# Mutating a minibinder against SRP19

The target is the signal recognition particle 19 kDa protein (SRP19) from Thermoprotei.

Target sequence: MAKRIIVWPEYFDSTLPRRYGRRVPKELAIPLPSAEDIVSACTSLGLTCEEVKDKKYPRTWYRSRGCIVIEVEEDNAKKSDIVKAIARELSSRKSKDLLI

Starting minibinder sequence: SFRKEFLKSLDPLMDEVNAIQDEIDKGNISGREAKLRKLSRLRRELRELAEEAKGDEELMSMVEVLFDRINDVDEEINN

Modelled complex:
Amino acid sequence: MAKRIIVWPEYFDSTLPRRYGRRVPKELAIPLPSAEDIVSACTSLGLTCEEVKDKKYPRTWYRSRGCIVIEVEEDNAKKSDIVKAIARELSSRKSKDLLI
Amino acid sequence: SFRKEFLKSLDPLMDEVNAIQDEIDKGNISGREAKLRKLSRLRRELRELAEEAKGDEELMSMVEVLFDRINDVDEEINN
């Protein structure tokens, strides 16, 4: 049986202070991540996920970005570990784009 | 407006959750019982706001987000 976790673009947004929703250090965040960026990162990590567009995060409700629902194997992973993995994937792509 | 007043009621709950999260992120595990009591109070207050938000999909979404945040912090304290 799979369980579902919810992650928000605000979790990974380097332009936001922590009180506005960022859940990772700025070093692991990227500016203005989209739901599509997060879905792509999930796919690279082998995770099943889908975008849900009509949800709003507090303090940024006036700029809807939706959320991403991730299906995980029951009891196999903590949400915090998945959030960190997604953050690393997002940051890795930005760092690679700057290679000479 | 009702939405504006609702958000004013929600803001202090968000600030308190964020404060606990910041302490945990800094490695401060002291006062675990006090943190759990505060989370229990925050859940009760948030349930009252959820009743006010019924019928408003946007406000209910914001309430659900904060419940999820409280659950995350609770799990980090207990793990």

All structures and binding effects described here were computed, not measured.

## 1. R3N and L7F

With R3N and L7F in the binder's first helix, predicted binding was essentially unchanged. The starting design had no reliable placement on the target, and exchanging a positive charge for an amide and a leucine for an aromatic ring did not give it one. The starting design remained the reference, the best design so far.

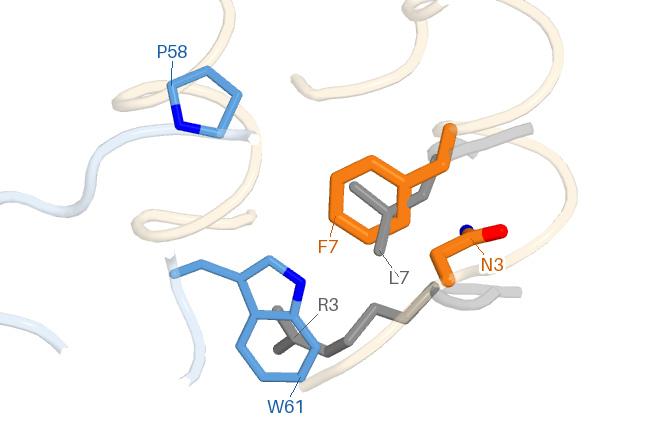
Binder mutations R3N and L7F with target P58 and W61, showing old side chains in gray, new ones in orange and target residues in blue. Each close-up shows one of several predicted models, with close polar atoms joined by dashes; the discussion ignores those that don't recur across predictions.

## 2. E58D and S61K

The pair E58D and S61K, in the third helix, was disfavored by the calculation. One mutation shortened an acid and the other added a positive charge. Neither this design nor the reference docked convincingly, so no contact could explain the decline, and both were dropped.

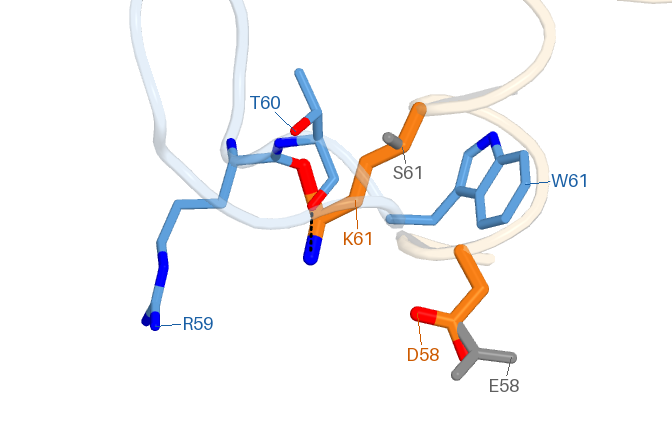
E58D and S61K with target R59, T60 and W61, the old binder overlaid on the new pose.

## 3. D22E and D72T

Combining D22E in the first helix with D72T in the third reduced predicted binding. The first lengthened an acid, while the second removed a negative charge. With the binder's placement still uncertain, the cause was unclear, and both aspartates stayed.

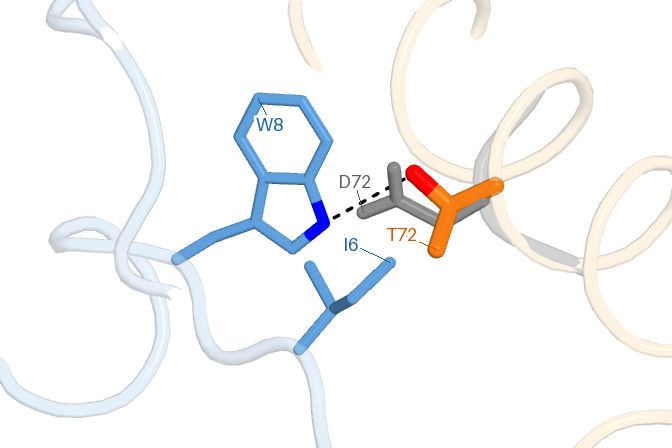
D72T with target I6 and W8, the old binder overlaid on the new pose.

## 4. R69L

R69L left predicted binding about where it was. Replacing this third-helix arginine with a neutral, hydrophobic side chain did not settle the binder into a dependable pose, and the reference stood.

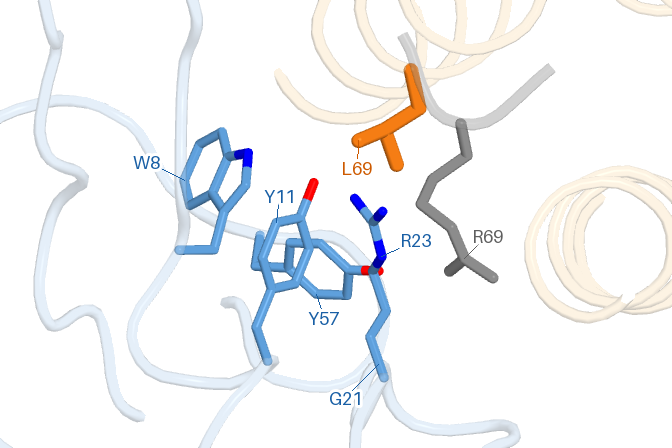
R69L with target W8, Y11, R23 and Y57.

## 5. R3F and D25E

The modelled interface improved with R3F and D25E, and a credible pose emerged. The mutations lay toward opposite ends of the first helix: binder F3 rested against target W61, and binder E25 formed a salt bridge with target R18.

An aromatic ring suits a tryptophan surface, and glutamate reaches farther than aspartate toward a positive partner. Either or both may have anchored the helix. This design became the reference.

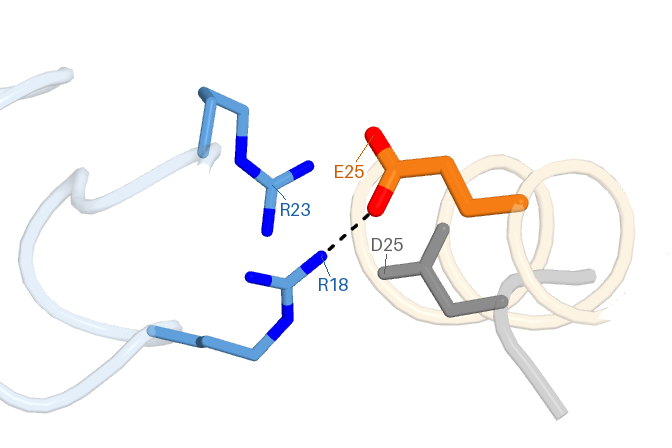
D25E with target R18 and R23.

## 6. M62F

Predicted binding barely moved with M62F. In the third helix, phenylalanine lay against target K56, P58 and W61, just as methionine had, while binder E58 stopped packing against target K56. The patch seemed to accept either hydrophobic side chain, and methionine was retained.

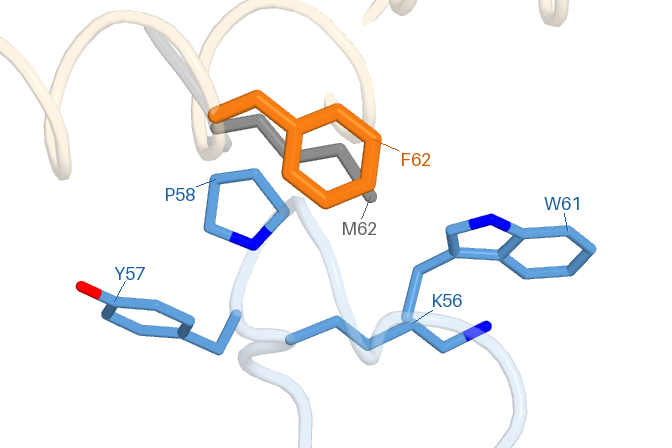
M62F with target K56, Y57, P58 and W61.

## 7. E76R

The E76R design was expected to be a weaker binder. Binder E76, late in the third helix, had only grazed target S80, yet with arginine there the pose became uncertain. So faint a contact hardly explained the loss, though repulsion from target K78 and K79 might have contributed. Glutamate stayed.

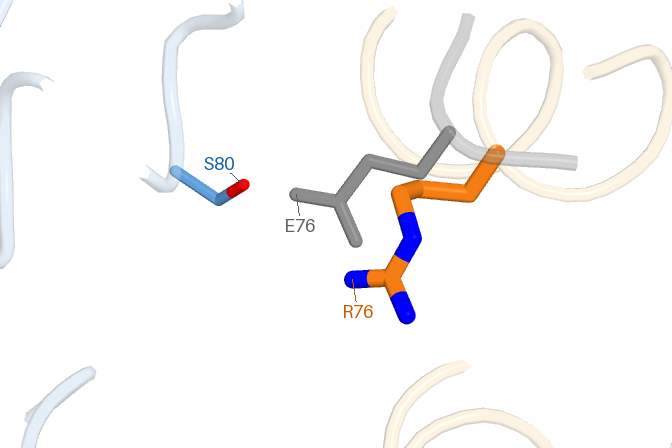
E76R with target S80.

## 8. D11Y and R69E

Together, D11Y and R69E made predicted binding far stronger. In the third helix, binder R69 had pressed its positive charge close to target R23. E69 turned that pairing into a salt bridge, kept a hydrogen bond to target Y57 and also packed against it.

In the first helix, binder Y11 gave up the aspartate's salt bridge to target R59 and packed against that arginine instead, preserving a backbone hydrogen bond to it. Replacing repulsion with attraction was a plausible source of the gain, but the two effects could not be separated. Both mutations entered the reference.

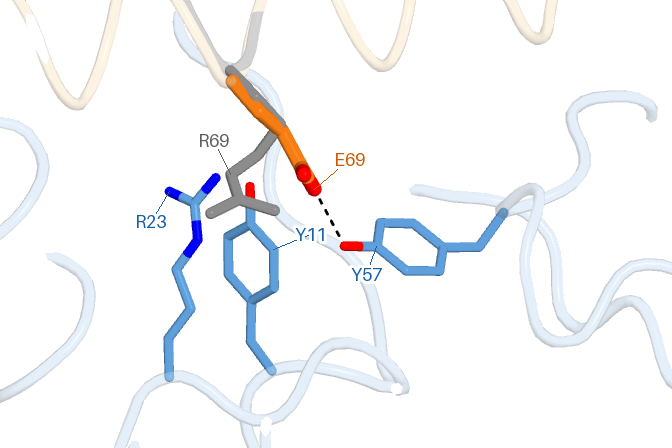
R69E with target Y11, R23 and Y57.

## 9. L10W and N18Y

With L10W and N18Y in the first helix, the modelled interface deteriorated sharply. Binder L10 had sat against target P58, and binder N18 had hydrogen-bonded to the backbone of target R19. The new design had no trustworthy pose. One or both large rings may have crowded the interface, and neither was kept.

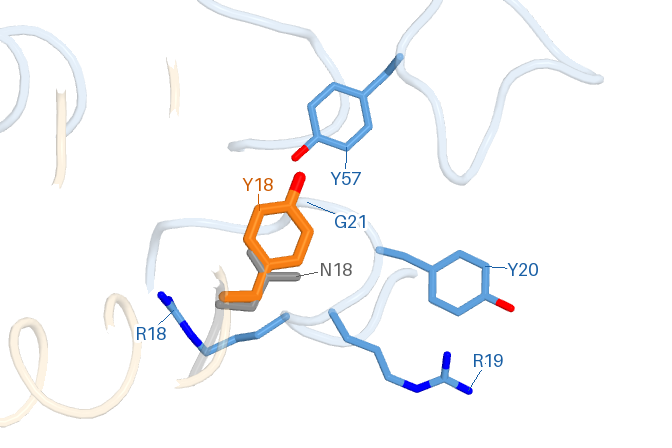
N18Y with target R18, R19, Y20 and Y57, the variant overlaid on the earlier design's pose.

## 10. M14R and E58L

M14R and E58L were strongly disfavored by the calculation, and the binder lost its defined placement. In the reference, first-helix M14 packed against target Y57 and P58, while third-helix E58 lay along target K56 and formed a salt bridge with it.

The pair put a charge on a hydrophobic contact and took an acid away from a lysine. Either could have been costly, and both were discarded.

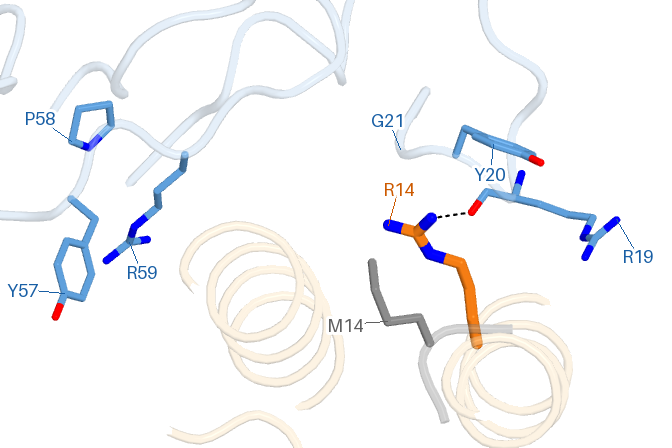
M14R with target R19, Y57, P58 and R59.

## 11. N79Q

N79Q, at the binder's C-terminus, made no clear difference to predicted binding. Asparagine had scarcely reached target K78, whereas the longer glutamine packed against it and made a hydrogen bond. A salt bridge also appeared between binder D15 and target R19. Contacts at a flexible chain end may be worth little, and the reference was left as it was.

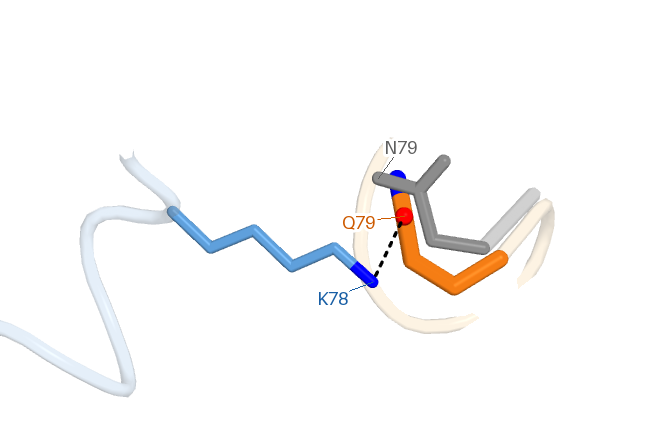
N79Q with target K78.

## 12. Q21Y

Predicted binding improved with Q21Y. Glutamine at this first-helix position had only brushed target R23, but tyrosine packed against it. A flat ring can cover an arginine side chain well, which probably helped.

Elsewhere, binder D22 came to rest on target R18, binder K26 moved near that same positive charge, and binder Y11 lost its backbone hydrogen bond to target R59. Y21 was carried into the new reference.

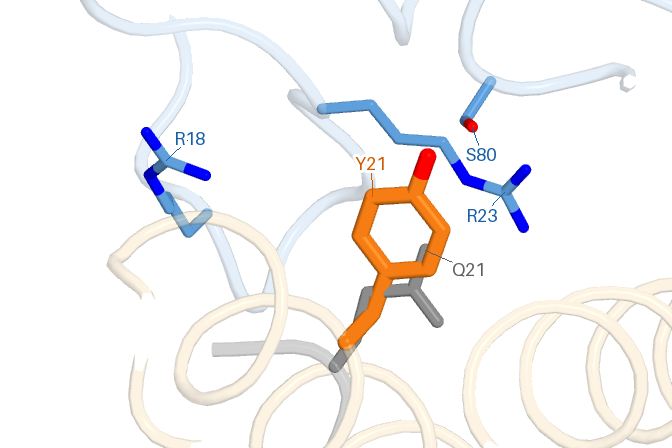
Q21Y with target R18, R23 and S80.

## 13. L7E and E25D

The design carrying L7E and E25D was expected to be a much weaker binder. Binder L7 had packed on target W61, whereas E7 found no stable partner. Binder K4 also lost touch with target W61, as did binder M62 with target K56.

At the helix's other end, binder D25 still formed a salt bridge with target R18, although the packing against target P25 was gone. Losing hydrophobic cover on the tryptophan looked the likelier cause, but the pair left this unresolved. Neither was adopted.

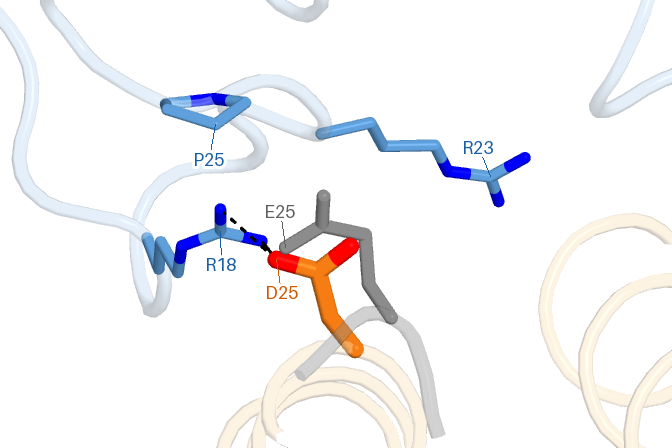
E25D with target R18, R23 and P25.

## 14. E69Q

E69Q weakened predicted binding. Binder E69 had held a salt bridge with target R23 and hydrogen bonds with target Y11 and Y57. Glutamine, similar in size but uncharged, made only glancing contact with target R23 and Y57. This suggested that the negative charge itself mattered at this site, and E69 stayed.

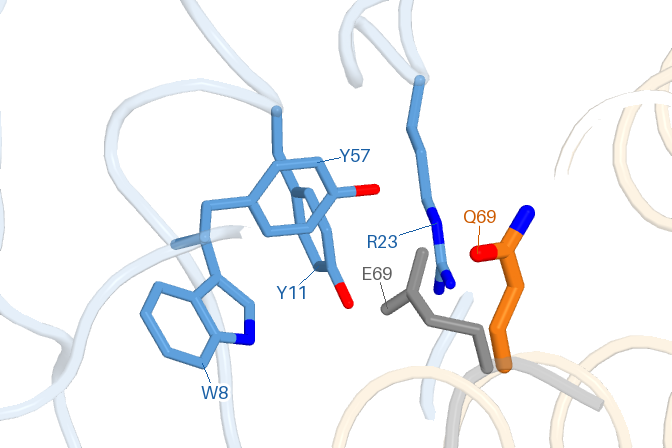
E69Q with target W8, Y11, R23 and Y57.

## 15. L7G

Predicted binding was greatly reduced by L7G. Glycine had no side chain to lay against target W61. Binder K4 also left that tryptophan, and binder E58 and M62 no longer packed on target K56. Leucine therefore appeared to support this whole end of the interface, although glycine may also have loosened the helix. The mutation was rejected.

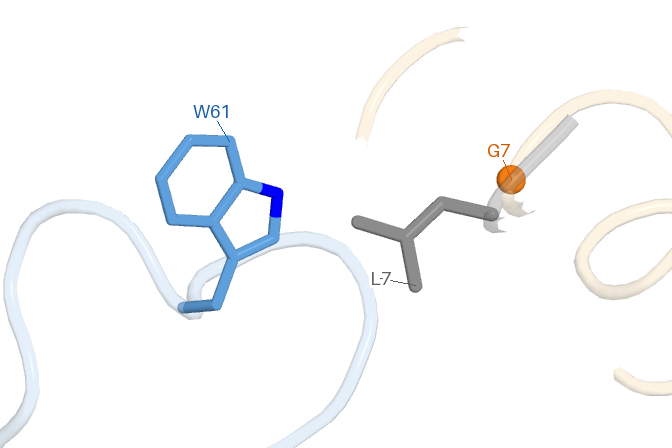
L7G with target W61.

## 16. L7Y

With L7Y, the modelled interface deteriorated severely. Tyrosine still packed against target W61, as leucine had, but binder K4 lost its contact there, and the distant salt bridge between binder D68 and target K79 disappeared.

These contacts did not fully explain so large a drop. Taken with the glycine and glutamate designs, the result suggested that the docked pose depended on leucine's size and shape as well as its hydrophobicity. L7 was retained.

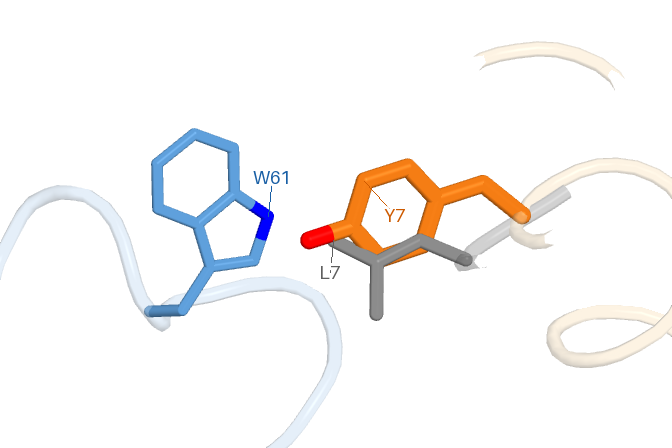
L7Y with target W61.

## 17. N18T and M62F

N18T combined with M62F was favored by the calculation. Binder T18 packed against target R18, replacing the asparagine's packing and backbone hydrogen bond with target R19. Binder F62 covered target K56, P58 and W61, as methionine had.

Binder D15 gained a salt bridge to target R19, binder Y11 recovered its backbone hydrogen bond to target R59, and binder K26 moved away from target R18. Binder L10 lost its contact with target P58, and binder E69 its hydrogen bond to target Y11.

M62F alone had been neutral in an earlier reference, which hinted at a role for threonine, but N18T was never tested by itself. Both joined the reference.

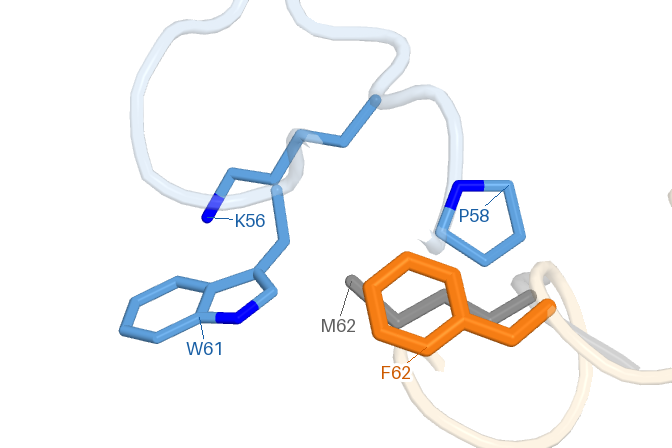
M62F with target K56, P58 and W61.

## 18. Y11V and E75W

Y11V and E75W gave much weaker predicted binding. Binder V11 still touched target R59 but lacked the hydrogen bonds that Y11 had made with it and with the backbone of target P58. In the third helix, binder W75 traded a salt bridge with target K3 for packing against target N76, A77 and K78.

Binder T18 also slipped off target R18, and binder F62 off target K56. The new packing apparently could not make up for the lost interactions, though neither mutation could be singled out. Both were dropped.

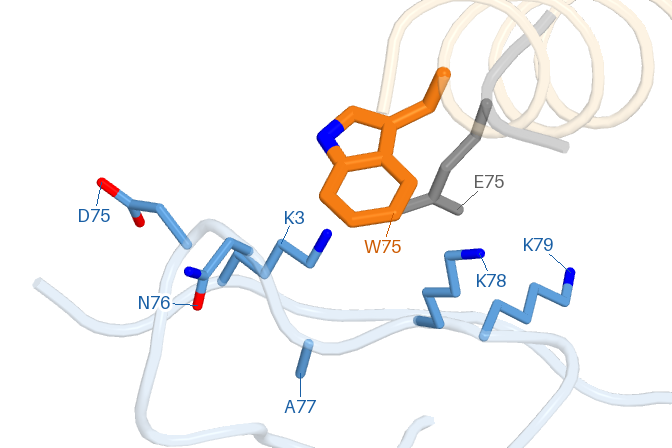
E75W with target K3, N76, A77 and K78.

## The best design

Design 17 was the best overall, carrying R3F, D11Y, N18T, Q21Y, D25E, M62F and R69E. It had a confidently modelled interface and far stronger predicted binding than the starting design.

Final sequence: SFFKEFLKSLYPLMDEVTAIYDEIEKGNISGREAKLRKLSRLRRELRELAEEAKGDEELMSFVEVLFDEINDVDEEINN

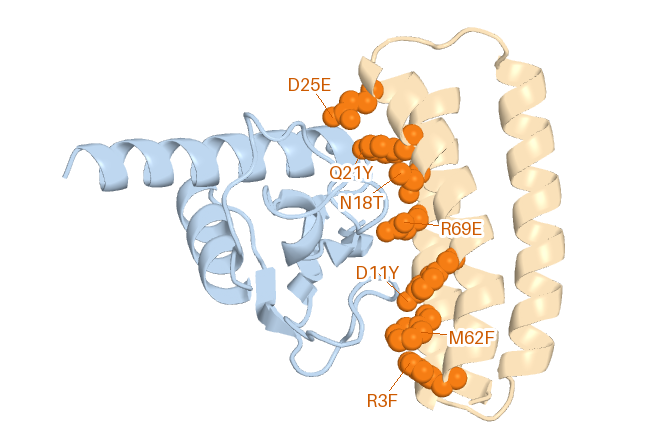
The final complex, with the target in pale blue, the binder in pale orange and side chains that differ from the start as orange spheres.

## What the predictions favor

The predictions favored hydrophobic packing around target Y57, P58 and W61. Binder F3 and L7 covered the tryptophan, M14 and V65 lay against the tyrosine and proline, and position 62 accepted methionine or phenylalanine. Position 7 was especially selective, preferring leucine to both glycine and tyrosine.

Around that patch, the target's positive charges were best met by acids. Binder E69 was the clearest case, pairing with target R23 and hydrogen-bonding to target Y57. In the first helix, binder D15 paired with target R19 and R59, and binder D22 and E25 with target R18. In the third, binder E58, D68, D72, E75 and E76 engaged target lysines. The target's arginines also offered packing surfaces, with binder Y11 on R59, Y21 on R23 and the compact T18 on R18.

The calculations argued against replacing L7, neutralizing E69 or reversing the charge of E76. On the less certain evidence of paired mutations, they also discouraged bulky rings at binder positions 10 and 18, a charge at 14, valine at 11, and hydrophobic replacements for the acids at 58 and 75.